Scientist: How does a helical binder grip a site made mostly of loops, where hydrophobic side chains lie among charged ones and exposed backbone? The target is D,D-heptose 1,7-bisphosphate phosphatase from Selenomonadaceae.

Its sequence is: MVVILHTENKKAVFFDRDGTLNVDIHYLHRPEDFIWIEGAKEAIKYVNDRGYLAILVTNQSGIARGYYPEEDVRKVYDWMNAELARIGAHLDALFFCPHHPEGKAPVYTKVCDCRKPATGMIDRACEQYRIDRSKSYFVGDSDGDMECAKRAGLTGLPYKSGSLLACVKDRL

The 81-residue minibinder starts as: QDLEERAHALMIELVRALKKAKNPREREEAVMTFISRAMALLSDHGEGDEAARREAAEIYPVFMEAVRKLLAQFSASSHNQ

This is the structural model for those sequences.
């Protein structure tokens, strides 16, 4: 059997969640409390239309603090994708860090390799999806996101205010 | 129950009240209710020792900034009556 193999490194835009895609109300874990940042859904659609994987990467220390289970992070993600689908957009993957060095739950209370600015979530996504870091971006609102992007070999796109679409569109 | 959990619960009450509000007057009422309850919470917590008072003083501006950002999203995104 003759097989023609095409191996192609993908390009991605990694998104922080809280403060970038949604208003950060601290420890958000339920869809009913989620409020989209202006232009966030449209920014994801723009990323989709340009052939980038759209990958969510988020620190979720509320899990380590005992405020909510890991399952709630997945529920919010699935709800986000249902909302995005209404405009023909989607997120391709979710990576989250449930750890914190000062947590309450012992299994989550530790120093880890995945809590941003450490790059473990990016590293796993790049391995799993064969991502070319040099063609990829990280959109986030914090210094920790920008440091994570730098360490991971991604171009950091800081978001401050206003429409996320306008910010992303001008900078890709 | 620690201060962060209690403050988070108030933020959730505000978000839900803002989503239910049908007009600017109801939004203003939701914000004023939140401010009243947040001040009571911080005052009650601040009656503890010096560490408790410091904690209350540090969390207040963080929560007020989050409220400000939250209201900006309602102003920017909706005129649905």
């Amino acid at each position: 059997m003759v097989v023609i193999l095409h191996t192609e490194n993908k390009k991605a835009v990694f998104f922080d969640r809280d403060g970038t895609l949604n208003v950060d109300i601290h420890y958000l874990h339920r869809p009913e409390d989620f409020i989209w940042i202006e232009g966030a859904k449209e920014a994801i659609k723009y990323v989709n239309d340009r052939g980038y994987l759209a990958i969510l990467v988020t620190n979720q220390s509320g899990i380590a603090r005992g405020y909510y289970p890991e399952e709630d992070v997945r529920k919010v993600y699935d709800w986000m994708n249902a909302e995005l689908a209404r405009i023909g957009a989607h997120l391709d993957a979710l990576f989250f860090c449930p750890h914190h060095p000062e947590g309450k739950a012992p299994v989550y209370t530790k120093v880890c390799d995945c809590r941003k600015p450490a790059t473990g979530m990016i590293d796993r996504a790049c391995e799993q999806y064969r991502i070319d870091r040099s063609k990829s971006y990280f959109v986030g609102d914090s210094d920790g996101d920008m440091e994570c992007a730098k360490r991971a070999g991604l171009t950091g796109l800081p978001y401050k205010s206003g429409s996320l679409l306008a910010c992303v569109k001008d900078r890709l | 129950q620690d201060l962060e959990e209690r403050a988070h619960a108030l933020m959730i009450e505000l978000v839900r009240a803002l989503k239910k509000a049908k007009n600017p007057r109801e939004r203003e009422e939701a914000v004023m209710t939140f401010i009243s309850r947040a001040m009571a919470l911080l005052s009650d917590h601040g009656e503890g020792d010096e560490a408790a008072r410091r904690e209350a003083a540090e969390i207040y501006p963080v929560f007020m900034e989050a409220v400000r950002k939250l209201l900006a999203q309602f102003s920017a995104s909706s005129h649905n009556q």

Colleague: It has to cover nonpolar surface while leaving polar groups a partner or access to water. Every structure and binding effect here is a model prediction, not an experimental finding.

Scientist: The binder's Val15, in helix 1, rests against the target's Ile25, Asp33 and Ile35. What is the verdict on p.Val15Ile?

Colleague: Detrimental, by prediction, so the starting design remains the parent sequence, the best so far on which each trial builds. The variant has no reliable pose, so contacts cannot explain the loss.

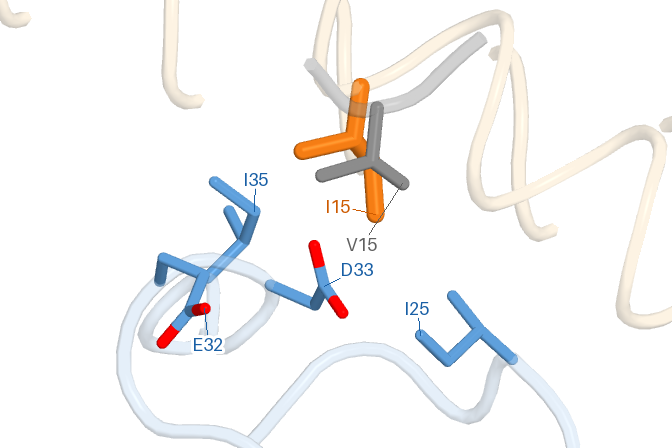
Binder p.Val15Ile, with the old side chain gray, the new one orange, and target Ile25, Glu32, Asp33 and Ile35 blue. These views use one predicted model apiece and draw its polar contacts as dashes; some don't hold up in repeat predictions, and the text doesn't count them.

Scientist: The binder's Asp2, in a loop, forms a salt bridge with target Lys104, while its Phe63 and Lys69, in helix 3, have no steady target partner. Tell me whether combining p.Asp2Glu, p.Phe63Tyr and p.Lys69Gln gains or loses affinity.

Colleague: It gains predicted affinity, and all three are kept. Glu2 and Tyr63 make no lasting contact here, and Gln69 only grazes target Val23 and Asp24. That leaves the gain unexplained, and no single mutation can take credit.

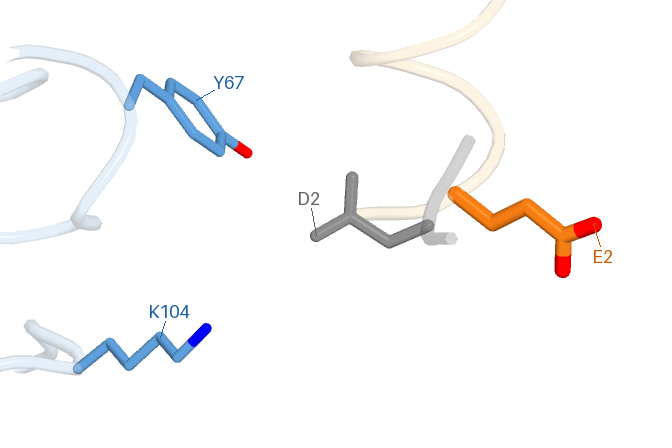
Binder p.Asp2Glu with target Tyr67 and Lys104.

Scientist: The binder's Met11, in helix 1, lies against target Ile25. If p.Met11Ala were made, would you call the result a stronger or weaker binder?

Colleague: Far weaker, as modelled, so Met11 stays. The variant cannot be placed confidently on the target. Alanine is probably too short to supply the hydrophobic contact that methionine makes.

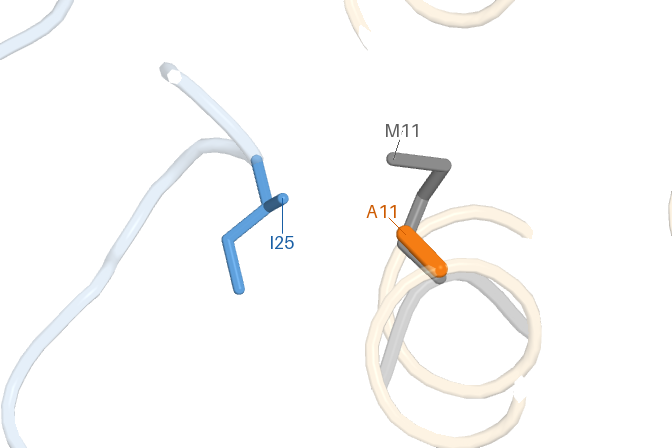
Binder p.Met11Ala with target Ile25.

Scientist: In the current parent sequence, Val15 still touches target Ile25, Asp33 and Ile35. Your verdict on p.Val15Ile in this background?

Colleague: Predicted to be neutral, and it is not kept. Ile15 meets target Ile25 and Ile35, and binder Glu4 picks up target Tyr27. The effect of the extra carbon seems to depend on the surrounding sequence.

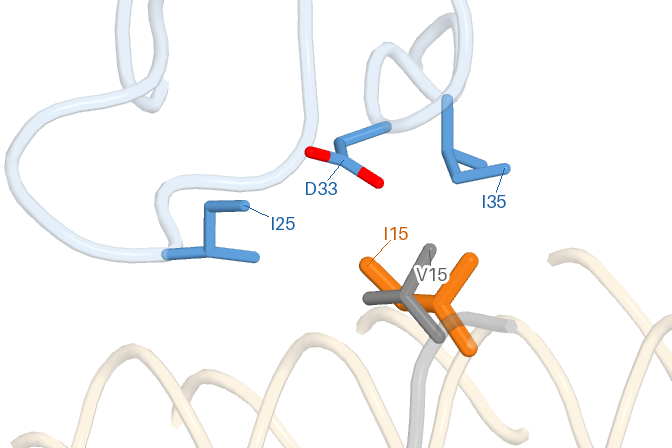
Binder p.Val15Ile with target Ile25, Asp33 and Ile35.

Scientist: The binder's Glu5, early in helix 1, leans on target Tyr67. Does p.Glu5Met gain or lose affinity?

Colleague: It gains affinity in the prediction and is carried forward. Met5 touches the same tyrosine, which also gains a hydrogen bond from binder Glu4. A flexible nonpolar side chain plausibly suits an aromatic ring better than a carboxylate does.

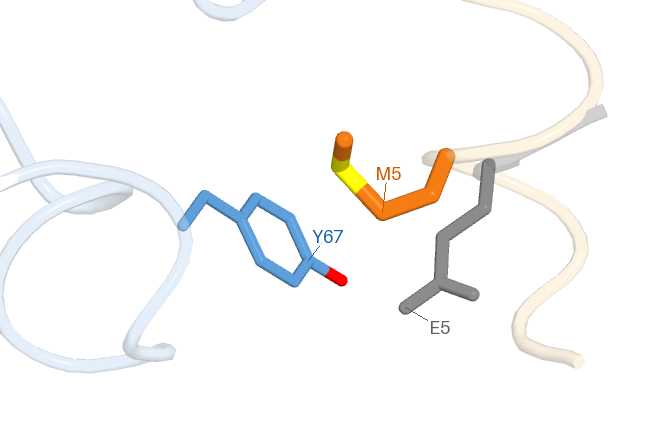
Binder p.Glu5Met with target Tyr67.

Scientist: The binder's own Val67, in helix 3, has no stable contact with the target. Would p.Val67Ala make a stronger or weaker binder?

Colleague: Stronger, by prediction, and it joins the parent sequence. Ala67 has no stable contact either, and binder Lys19 loses its packing against target Ile35, so the interface offers no explanation. Alanine's preference for helices may help.

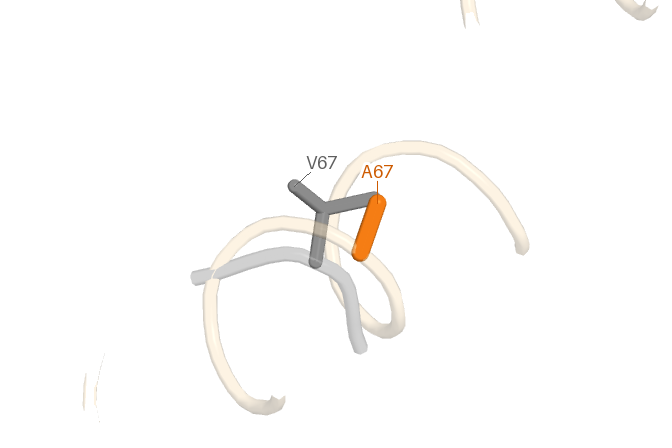
Binder p.Val67Ala, with no target residue near enough to draw.

Scientist: The binder's Glu4 hydrogen-bonds to target Tyr27 and Tyr67, packs against that Tyr27, and forms a salt bridge with target Arg65. What is the verdict on p.Glu4Pro?

Colleague: Beneficial, as computed, and it is kept. Pro4 gives up the polar bonds and sits against both tyrosines. Proline is well tolerated at the start of a helix, and its ring pairs well with aromatics, which may outweigh bonds that compete with water.

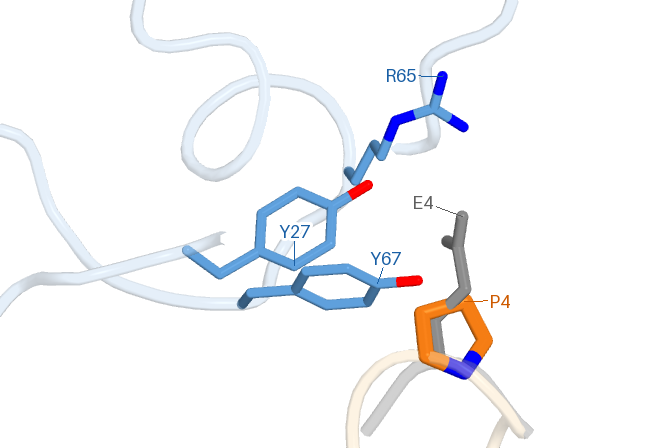
Binder p.Glu4Pro with target Tyr27, Arg65 and Tyr67.

Scientist: The binder's Leu70, in helix 3, nestles among target Val23, Ile25 and Ile35. Tell me whether p.Leu70Met gains or loses affinity.

Colleague: It loses predicted affinity, so Leu70 stays. Methionine reaches both target isoleucines but misses Val23. Leucine's branched end probably fills this hydrophobic patch better than an unbranched chain.

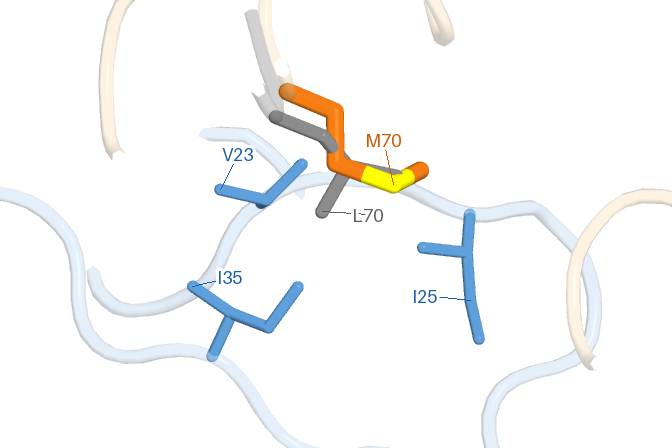
Binder p.Leu70Met with target Val23, Ile25 and Ile35.

Scientist: The binder's Met5 now touches target Tyr27 and Tyr67, while its Val15 and Phe74 both touch target Ile35. With p.Met5Val, p.Val15Ile and p.Phe74Asn, is binding stronger or weaker?

Colleague: Much weaker in the model, and none is kept. Val5 retains only target Tyr67, Ile15 meets target Ile25, Asp33 and Ile35, and Asn74 has no steady partner. The pose shifts, taking binder Val62 and Tyr63 off target His26. Shrinking hydrophobic side chains is a plausible cause, though the mutations' effects cannot be separated.

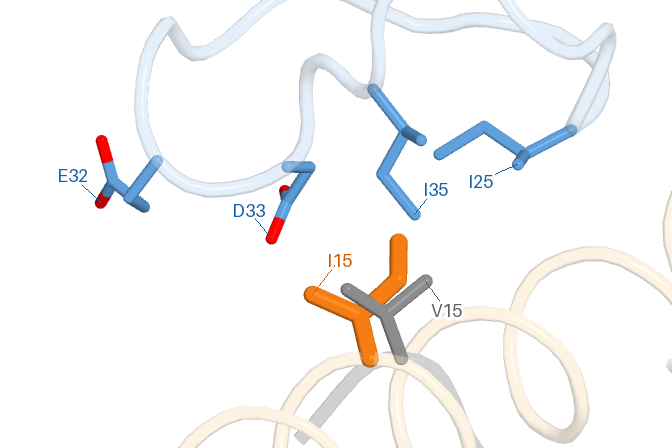
Binder p.Val15Ile with target Ile25, Glu32, Asp33 and Ile35.

Scientist: The binder's Val15 touches target Ile35. In helix 3, its Ala72 has no steady contact and its Ala76 just brushes target Glu38. Your verdict on p.Val15Ile, p.Ala72His and p.Ala76Leu together?

Colleague: Beneficial, by prediction, and all three enter the parent sequence. Ile15 lies against target Ile25 and Asp33, while His72 skims target Glu38 and Leu76 packs against it. Leucine may extend the interface by covering the glutamate's nonpolar stem, but the gain belongs to the set.

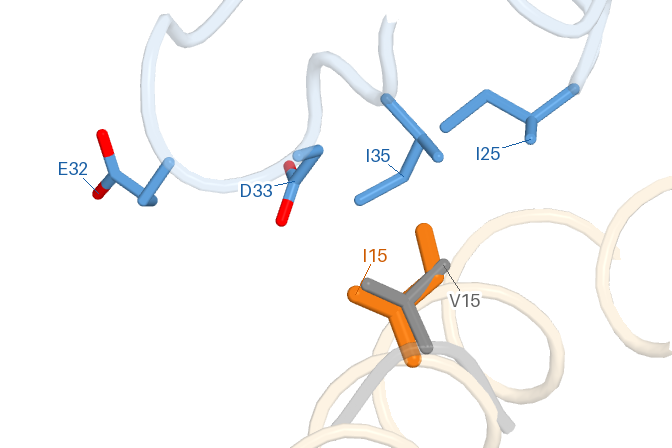
Binder p.Val15Ile with target Ile25, Glu32, Asp33 and Ile35.

Scientist: The binder's Glu2 now packs against and hydrogen-bonds to target Tyr67, and forms a salt bridge with target Lys104. Binder Gln69 and Leu76 touch target Val23 and Glu38, respectively. Does combining p.Glu2Gln, p.Gln69Leu and p.Leu76Phe gain or lose affinity?

Colleague: It loses a great deal of predicted affinity, and the parent sequence stands. Gln2 keeps only the hydrogen bond, while Leu69 and Phe76 retain their partners. The contacts lost at position 2 could matter, but so could a poorer fit at either other position.

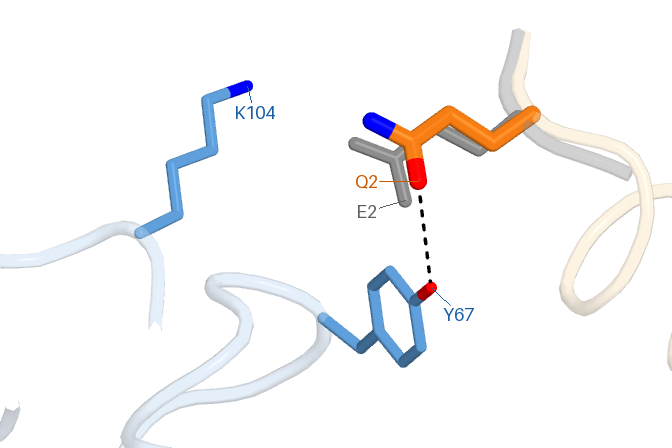
Binder p.Glu2Gln with target Tyr67 and Lys104.

Scientist: Take that same Glu2, engaged with target Tyr67 and Lys104. Would p.Glu2Asp alone give a stronger or weaker binder?

Colleague: Neither; predicted binding is comparable, and Glu2 stays. The shorter Asp2 keeps the hydrogen bond and packing with target Tyr67 but loses the salt bridge, which suggests that the bridge itself contributes little.

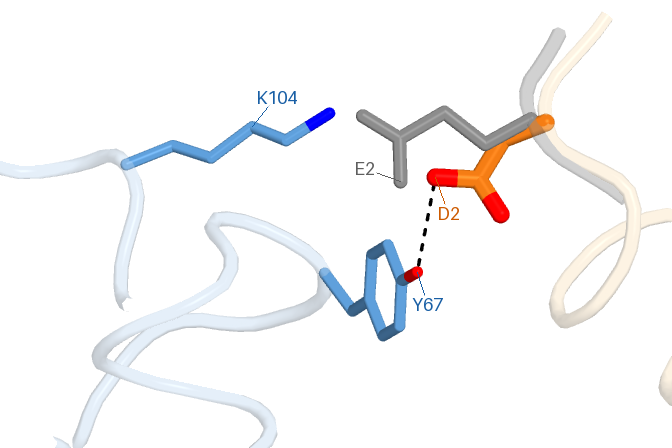
Binder p.Glu2Asp with target Tyr67 and Lys104.

Scientist: The binder's Met11 still rests on target Ile25. What is the verdict on p.Met11Ala in the present parent sequence?

Colleague: Severely detrimental, as predicted for the earlier background, and it is dropped. Again no dependable pose emerges. The gains elsewhere apparently cannot replace methionine's hydrophobic contact.

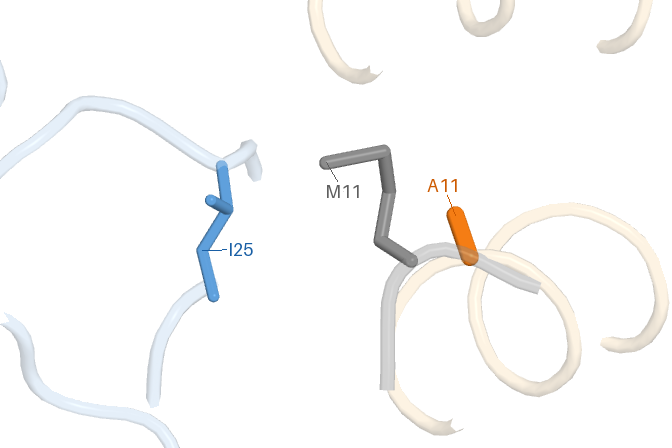
Binder p.Met11Ala with target Ile25.

Scientist: Along helix 3, binder Val62 touches target His26, binder Gln69 touches target Val23, and binder Leu70 spans target Val23, Ile25 and Ile35. Tell me whether p.Val62Ile, p.Gln69Ser and p.Leu70Met together gain or lose affinity.

Colleague: They lose modelled affinity and are not kept. Ile62 and Ser69 hold the same partners, and binder Ile15 adds target Ile35, but Met70 again misses target Val23. That fits the result for p.Leu70Met alone, although the other mutations may contribute.

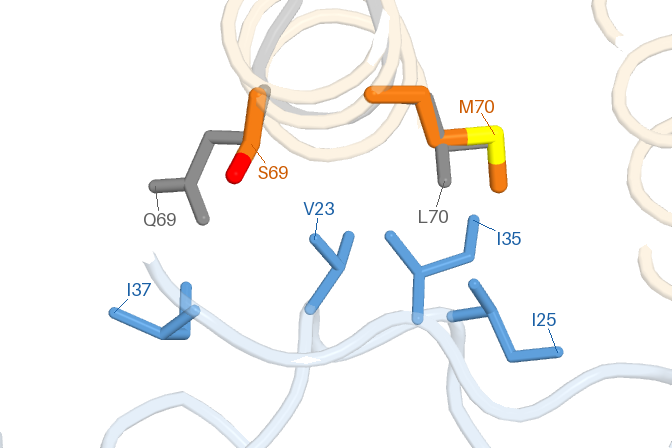
Binder p.Leu70Met and p.Gln69Ser with target Val23, Ile25, Ile35 and Ile37.

Scientist: The binder's Lys19, in helix 1, hydrogen-bonds to the backbone of target Glu32. If p.Lys19Arg were made, would binding be stronger or weaker?

Colleague: Neither; it is expected to be about the same, so Lys19 remains. Arginine makes the same backbone bond, and either long, positive side chain seems able to serve as the donor.

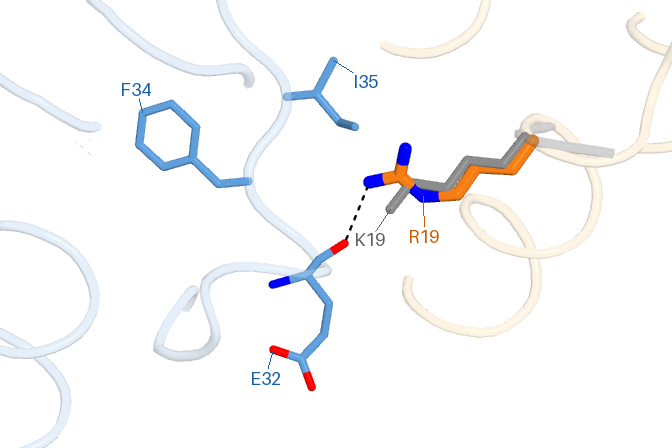
Binder p.Lys19Arg with target Glu32, Phe34 and Ile35.

Scientist: Binder Glu2 engages target Tyr67 and Lys104, binder Arg16 sits near the like charge of target Arg30, and binder Tyr63 lies against target His26. Your verdict on p.Glu2Tyr, p.Arg16Tyr and p.Tyr63Ala?

Colleague: Strongly detrimental in the prediction, so the parent sequence is unchanged. Tyr2 only grazes target Tyr27 and Tyr67, Tyr16 hardly reaches target Arg30 and Asp33, and Ala63 loses contact. Binder His8, Leu70 and Gln73 each lose some packing, despite new contacts with target Glu38. Any relief of charge repulsion is probably outweighed by these losses, which cannot be assigned to one mutation.

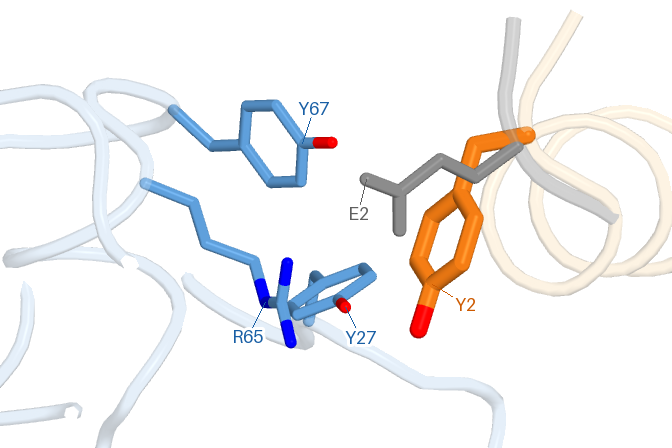
Binder p.Glu2Tyr, with the old binder laid onto the new pose, beside target Tyr27, Arg65 and Tyr67.

Scientist: Binder Pro4 touches target Tyr67, and binder His72 brushes target Glu38. Binder His8 packs against target Ile25 and Tyr27 and hydrogen-bonds to the backbone of target His26. Does combining p.Pro4Ile, p.His8Tyr and p.His72Ser gain or lose affinity?

Colleague: It loses computed affinity and is set aside. Ile4 touches target Tyr27 and Tyr67, and Ser72 has no steady partner. Tyr8 meets target Ile25 and His29 and hydrogen-bonds to target Asp33, giving up the backbone bond. Tyrosine may be too long to fit this loop as histidine does, but that change is not isolated.

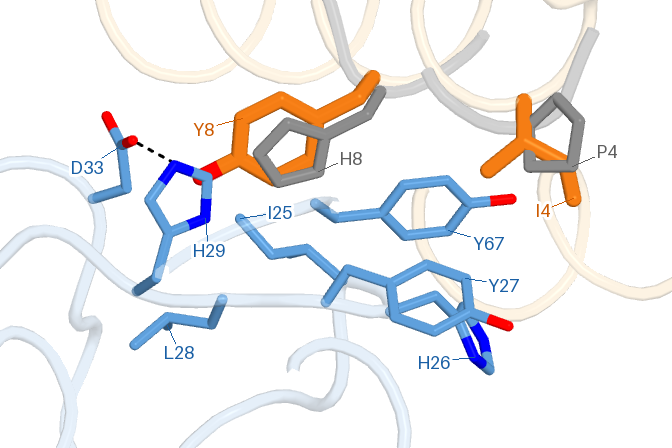
Binder p.His8Tyr and p.Pro4Ile with target Ile25, His26, Tyr27, Leu28, His29, Asp33 and Tyr67.

Scientist: The binder's Ile12, in helix 1, sits against target Asp33. Would you call the p.Ile12Tyr variant a stronger or weaker binder?

Colleague: Weaker, by prediction, so Ile12 stays. Tyr12 lies against target Arg30 and Glu32 instead, and binder Pro4 gains target Tyr27. The large ring probably cannot occupy the space that suits isoleucine.

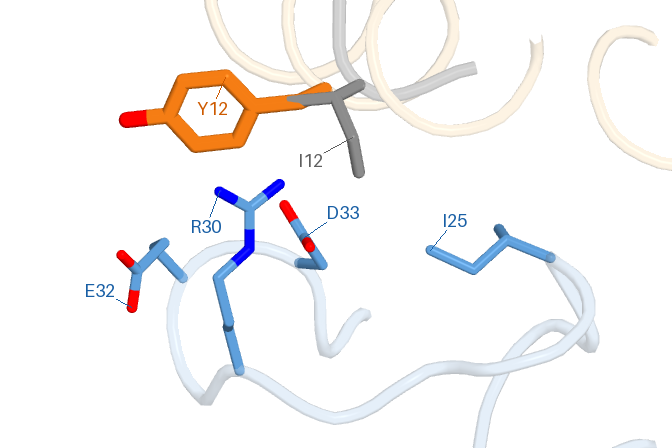
Binder p.Ile12Tyr with target Ile25, Arg30, Glu32 and Asp33.

Scientist: Which design comes out best overall?

Colleague: The one carrying p.Asp2Glu, p.Glu4Pro, p.Glu5Met, p.Val15Ile, p.Phe63Tyr, p.Val67Ala, p.Lys69Gln, p.Ala72His and p.Ala76Leu. It is predicted to bind far better than the starting design, with a confidently modelled interface.

Its sequence is: QELPMRAHALMIELIRALKKAKNPREREEAVMTFISRAMALLSDHGEGDEAARREAAEIYPVYMEAARQLLHQFSLSSHNQ

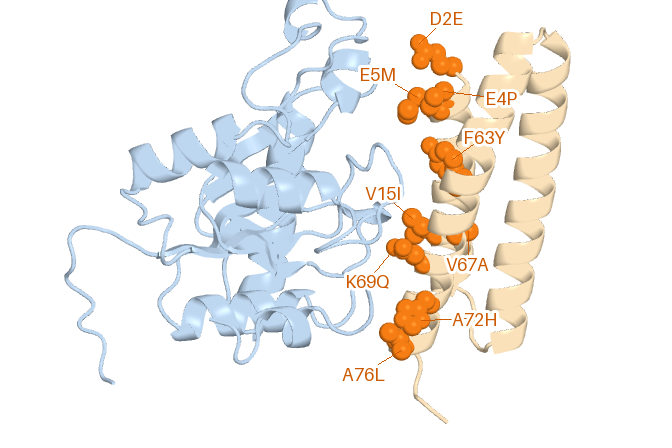
The whole final complex, with the target pale blue, the binder pale orange, and side chains that differ from the start as orange spheres.

Scientist: So what does this target want from a binder?

Colleague: The predictions favor well-fitted hydrophobic cover for the target's Val23, Ile25 and Ile35. The clearest evidence is for a long Met11 and a branched Leu70 on the binder, with its Ile15 and Phe74 sharing that patch and a compact Ile12 alongside. Near target Tyr67, they favor the binder's nonpolar Pro4 and Met5 over glutamates.

Around that core, the favored design bonds to the target's backbone through binder His8, Lys19 and Gln73, with arginine comparable at position 19. It also sets binder Val62 and Tyr63 against target His26 and binder Leu76 against target Glu38, though their separate worth is untested. Either acidic residue serves at binder position 2, and alanine is preferred to valine at binder position 67, despite having no steady target contact.

The predictions argue against alanine at binder position 11, methionine at 70 and tyrosine at 12. Less directly, they discourage combinations that replace the binder's His8, Tyr63 or Phe74, or remove its negative charge at position 2.